Designing a minibinder for a Bacteroidales cyclic nucleotide-binding protein

Our target was a cyclic nucleotide-binding domain-containing protein from Bacteroidales, with this sequence: MMSLKELKKYLTHRVPFPDREFDALMKKGKELRFKARMPIIKTGDVDENVYIVRDGMVRGVFFANGRENTIYFAFPGDFVASTASLSLGLPAQITMEAFFETVVTVIPMAEFLKMAERSPVFMRWMTEWFLGQIWTIERKRTILAGDASERYDALILRRPELIQQVPIKAIASYLGIAETSLSRLRNPKNRSSKKTSK

The starting design was an 80-residue, three-helix minibinder: MSEKEELNEFMKNLAPKLEKAIDFLEEVADGDDEYVKDLIKDIKEFIKDVREYIKHGEPSKPLFKSMLRLLYKLILRFLR

The site was mostly helical. The target's Met123, Phe130, Ile134 and Ile137 formed a hydrophobic strip, bordered by charged residues such as Glu128, Glu138 and Arg141, with Phe62 and Ile94 toward one end. The binder's third helix lay along it. Every structure and binding outcome here came from computational prediction, not measurement.

A script chose the binder's mutations, and each variant was built on and compared with the incumbent, the best design so far.

We began with Glu27→Lys + Ser60→Val. Glu27 had no stable contact with the target, while Ser60 touched the target's Met123. This variant was predicted to outperform the starting design, and became the incumbent. Lys27 stayed clear of the interface, but Val60 reached the target's Ala116 and Glu117 as well as Met123. The branched, nonpolar side chain probably covered this patch better, though it was not tested alone.

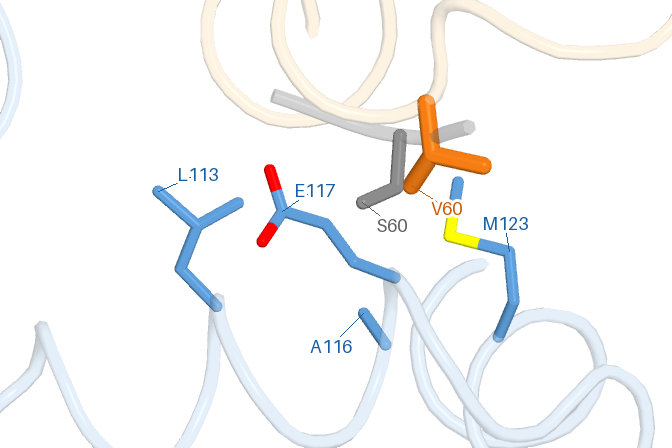
Ser60→Val beside the target's Ala116, Glu117 and Met123, with the old side chain gray, the new one orange and target residues blue. Each close-up shows one of several predicted models, with close polar atoms joined by dashes; the text follows the consensus of the predictions, so the two can differ.

Next came Leu14→Ala + Val60→Ala + Leu63→Val. Leu14 grazed the target's Thr127 and Leu131, and the other two both touched its Met123. The predicted complex was much weaker. Positions 60 and 63 kept their partners, but the binder's Leu7 and Met11 lost contacts, and its Arg77 came near the like-charged Arg141 of the target. Shrinking three hydrophobic side chains together may have unsettled the helices.

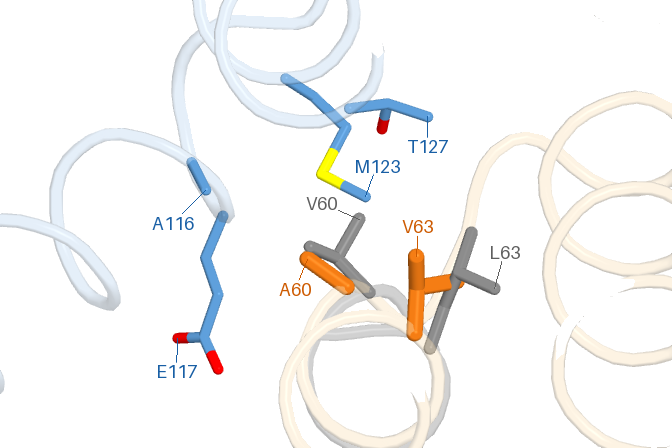
Val60→Ala and Leu63→Val with the target's Ala116, Glu117, Met123 and Thr127.

In Met67→His + Leu79→Phe, the methionine had lain against the target's Met123, Thr127 and Phe130, and the leucine against its Phe62, Ile71, Gln93 and Ile94. Predicted affinity fell. His67 hydrogen-bonded to Thr127 but left Met123, while Phe79 kept only Phe62 and Ile71. A polar ring may have suited the hydrophobic strip less well than flexible methionine.

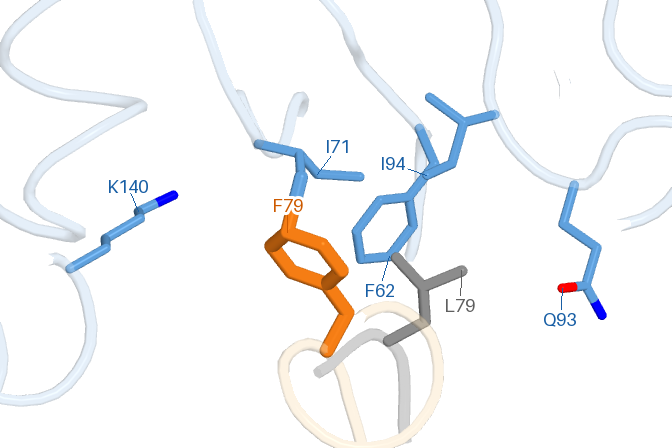
Leu79→Phe among the target's Phe62, Ile71, Gln93 and Ile94.

Then we tried Phe10→Tyr + Leu68→Met + Leu76→Gln. Phe10 rested on the target's Arg124, Thr127 and Glu128, Leu68 met its Leu86, Ser87 and Met109, and Leu76 brushed its Gln93. Our model estimated that the trio boosted binding, so all three were kept. Tyr10 retained the ring's contacts and added a hydrogen bond to Glu128, whereas Met68 lost Met109 and Gln76 remained peripheral. A hydroxyl suited to that polar rim was a plausible contributor, but nothing isolated it.

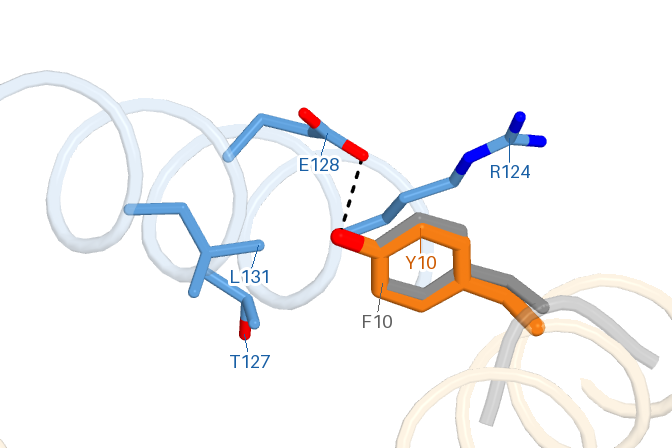
Phe10→Tyr beside the target's Arg124, Thr127 and Glu128.

The following variant was Glu3→Tyr + Leu79→Asp. Glu3 touched the target's Pro120 and Val121, and Leu79 now touched its Phe62, Gln93 and Ile94. Predicted affinity was essentially unchanged, and the incumbent stayed. Tyr3 kept the same neighbors, while Asp79 made no lasting contact, suggesting that the leucine near the binder's tip contributed little.

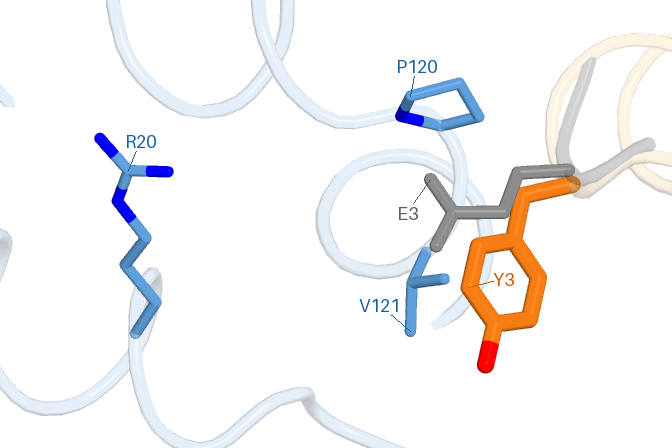
Glu3→Tyr near the target's Pro120 and Val121.

Phe46→Leu + Phe64→Tyr changed two aromatic residues. Phe46 reached the target's Phe130, and Phe64 sat among its Leu86, Met109, Leu113 and Met126. The resulting binder was expected to bind more loosely. Leu46 lost touch with the target, and Tyr64 hydrogen-bonded to the backbone of Leu86, gaining Phe130 but leaving Met126. In such nonpolar surroundings, that bond may not have repaid the cost of stripping water from a hydroxyl.

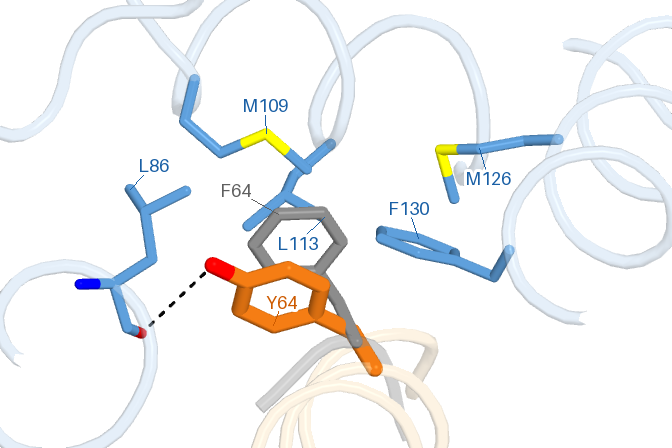
Phe64→Tyr among the target's Leu86, Met109, Leu113, Met126 and Phe130.

With Arg69→Tyr + Leu79→Gly, we replaced an arginine that skimmed the target's Ser87 and Leu88, and again the leucine beside its Phe62, Gln93 and Ile94. In the prediction, this variant roughly matched the incumbent, which we retained. Tyr69 settled against Leu88, and Gly79 only brushed Phe62. Unless the tyrosine offset a loss, the side chain at 79 again seemed dispensable.

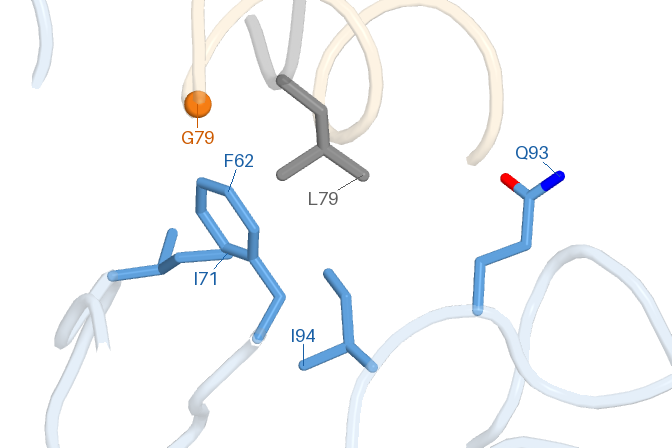
Leu79→Gly with the target's Phe62, Ile71, Gln93 and Ile94.

Phe46→Leu + Leu74→Gln revisited the ring touching the target's Phe130, and altered a leucine lying on its Ile134 and Ile137. The modelled complex was about as tight as before, so neither was kept. Leu46 again lost its contact, while Gln74 stayed against both isoleucines and hydrogen-bonded to the backbone of Ile134. Glutamine's methylene groups apparently stood in for leucine. The result also pointed to Tyr64 as the likelier cause of the earlier decline.

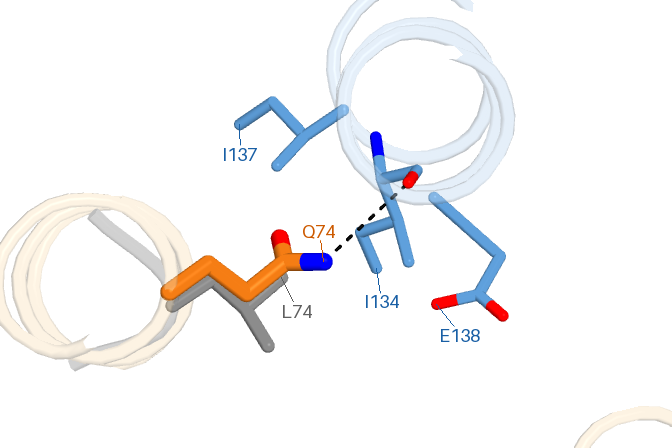
Leu74→Gln beside the target's Ile134, Ile137 and Glu138.

We turned to Met67→Lys + Leu70→Ala. Both original residues touched the target's Phe130, with Met67 also meeting its Thr127 and Leu70 its Ile134. Predicted affinity dropped sharply. Lys67 kept its neighbors and hydrogen-bonded to Thr127, but Ala70 no longer reached the target. Placing a charge on the hydrophobic strip while removing bulk next door was probably costly. As with histidine, a bond to Thr127 did not rescue the variant.

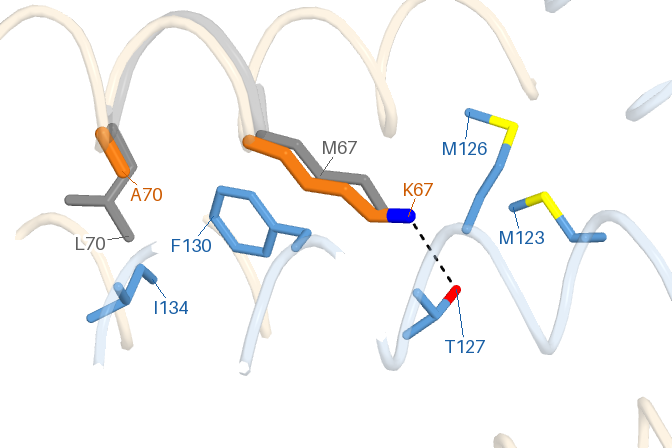
Met67→Lys and Leu70→Ala near the target's Thr127, Phe130 and Ile134.

Arg69→Asp + Leu70→Ile involved the arginine at the edge of the target's Ser87 and Leu88, and that same leucine on its Phe130 and Ile134. Our model estimated that the pair diminished binding. Asp69 hydrogen-bonded to Ser87 and Ile70 kept both partners, but the binder's Tyr35, Tyr53 and Lys61 each lost a contact. The local contacts did not explain the decline, though aspartate and isoleucine both tend to favor a helix less than the residues they replaced.

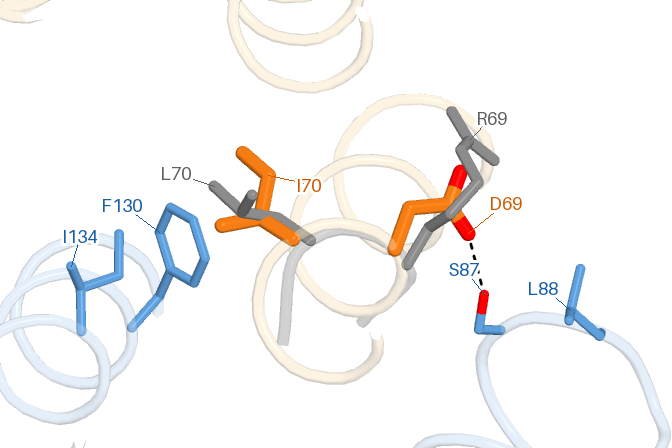
Arg69→Asp and Leu70→Ile with the target's Ser87, Leu88, Phe130 and Ile134.

Next was Tyr35→His + Leu79→Ile. Tyr35, on the second helix, touched the target's Glu138 and Arg141 and hydrogen-bonded to the glutamate, while Leu79 lay by its Phe62, Gln93 and Ile94. These mutations increased the predicted affinity, giving a new incumbent. His35 hydrogen-bonded to both charged residues, and Ile79 kept the leucine's partners. Histidine can both donate and accept hydrogen bonds, which may suit this oppositely charged pair, although its effect was not separated from the isoleucine's.

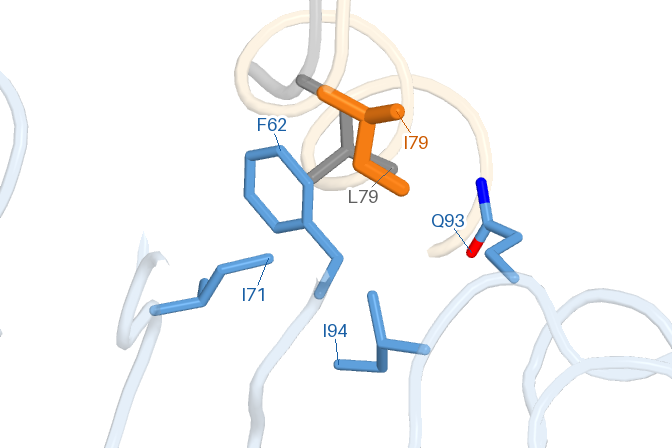
Leu79→Ile among the target's Phe62, Ile71, Gln93 and Ile94.

In Tyr10→Gln + Leu71→Phe, the tyrosine had lain along the target's Arg124, Thr127 and Glu128, bonding to the last. The leucine had nestled among its Thr83, Phe130, Gln133 and Ile134. This binder likely bound far more loosely. No reliable complex was predicted, so new contacts could not be read. Crowding the leucine's niche, losing the aromatic ring on the first helix, or both could have been responsible.

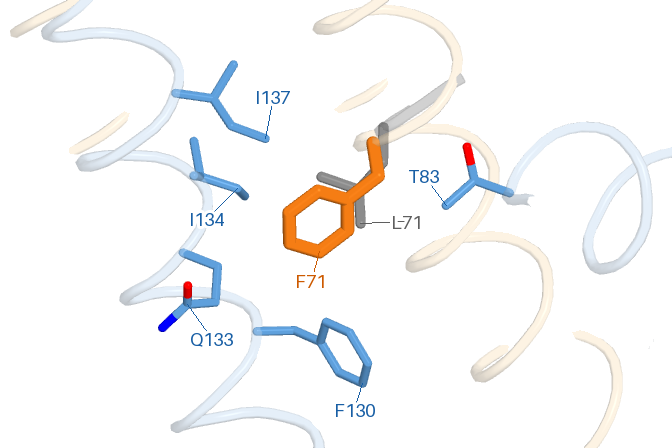
Leu71→Phe with the target's Thr83, Phe130, Gln133, Ile134 and Ile137.

Glu3→Tyr + Phe46→Glu returned to the glutamate by the target's Pro120 and Val121 and the ring on its Phe130. The variant was predicted to underperform the incumbent by a wide margin. Glu46 made no stable contact, and the first helix shifted, bringing Tyr3 against target residues 116 to 120 and breaking the salt bridge from the binder's Glu6 to the target's Arg124. Tyr3 and Leu46 had each appeared in tolerated variants, so I suspected the new charge at 46, which may have disturbed the binder's own packing.

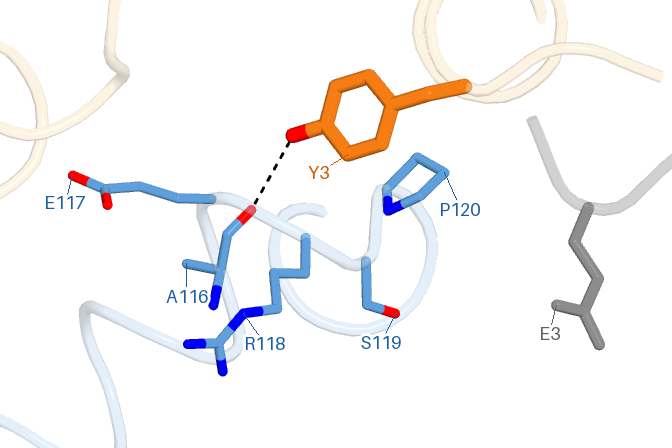
Glu3→Tyr near the target's Ala116, Glu117, Arg118, Ser119 and Pro120, with the old binder overlaid on the new pose.

We then examined His35→Phe + Tyr72→Asn. His35 bridged the target's Glu138 and Arg141, and Tyr72 spread across its Thr83, Ala84, Leu88 and Gln93. The computed complex was weaker. Phe35, lacking a polar group, lost the charged pair. Asn72 hydrogen-bonded to Thr83, Gln93 and the backbone of Ala84, but gave up Leu88. The new bonds apparently could not make up for the lost bridge, the lost aromatic surface, or both.

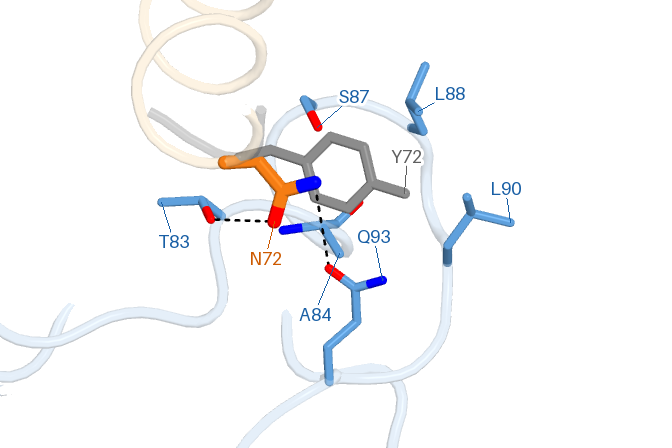
Tyr72→Asn with the target's Thr83, Ala84, Leu88 and Gln93.

Leu7→Asn + Arg77→Lys changed a leucine that touched the target's Pro120, Met123 and Arg124, and an arginine in glancing contact with its Arg141. Affinity was predicted to fall. Lys77 behaved much like the arginine, whereas Asn7 retained only Pro120. The loss of hydrophobic cover over Met123 seemed the likelier explanation.

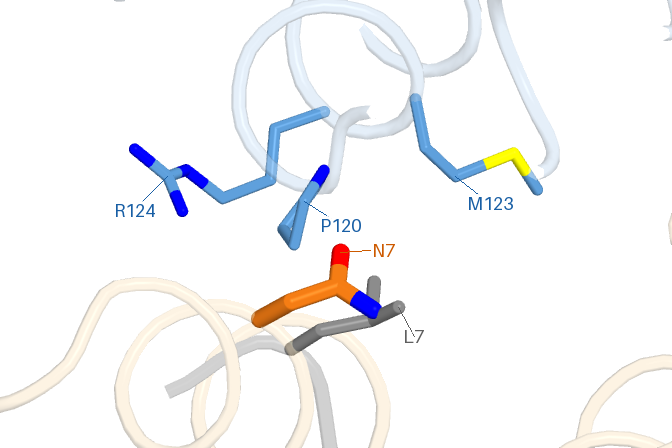
Leu7→Asn beside the target's Pro120, Met123 and Arg124.

In Tyr53→Met + Lys61→Trp + Lys65→Ala, the original residues touched the target's Met123, Leu113 and Ser87, respectively. Our model estimated that binding was greatly diminished. Met53 lost its contact, Trp61 and Ala65 only grazed their partners, and the binder's Phe64 left the target's Phe112. Thinner contact at all three positions may have added up, and even the bulky tryptophan found little to touch.

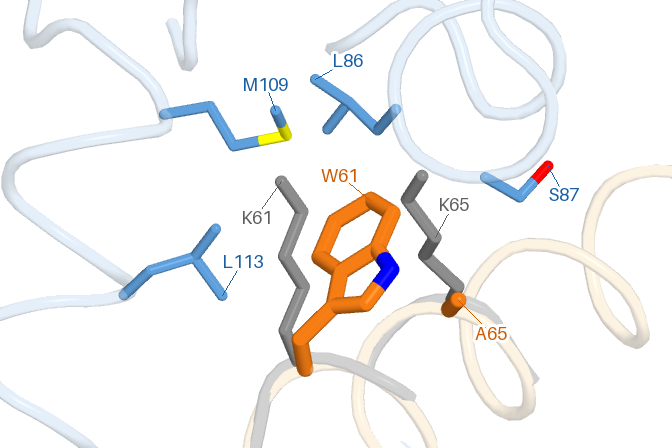
Lys61→Trp and Lys65→Ala near the target's Ser87 and Leu113.

The best design overall therefore carried Phe10→Tyr + Glu27→Lys + Tyr35→His + Ser60→Val + Leu68→Met + Leu76→Gln + Leu79→Ile. It had a confidently modelled interface and was predicted to bind far better than the starting design. Its sequence was: MSEKEELNEYMKNLAPKLEKAIDFLEKVADGDDEHVKDLIKDIKEFIKDVREYIKHGEPVKPLFKSMMRLLYKLIQRFIR

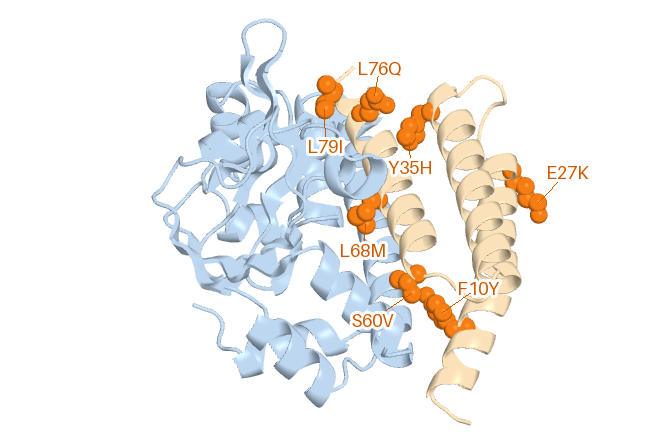
The final complex, with the target pale blue, the binder pale orange and the side chains that differ from the start as orange spheres.

So what did this target want? With the caution that mutations always came in groups, the predictions favored a hydrophobic center: the binder's Phe64, Met67, Leu70 and Leu71 around the target's Phe130, and its Leu7 and Val60 by the target's Met123. At the polar rim, they favored rings that could hydrogen-bond, with the binder's Tyr10 meeting the target's Glu128 and its His35 bridging the target's Glu138 and Arg141. The best design also kept a broad aromatic side chain at 72 and long ones at 53, 61 and 65. Binder position 79 seemed permissive, and 74 accepted glutamine.

The predictions argued against polar groups at binder positions 7, 64 and 67, a negative charge at 46, extra bulk at 71, and trimming hydrophobic residues along the strip. New hydrogen bonds appeared in several variants predicted to be weaker, and looked most useful at the rim, where they could be added with the nonpolar contacts left intact.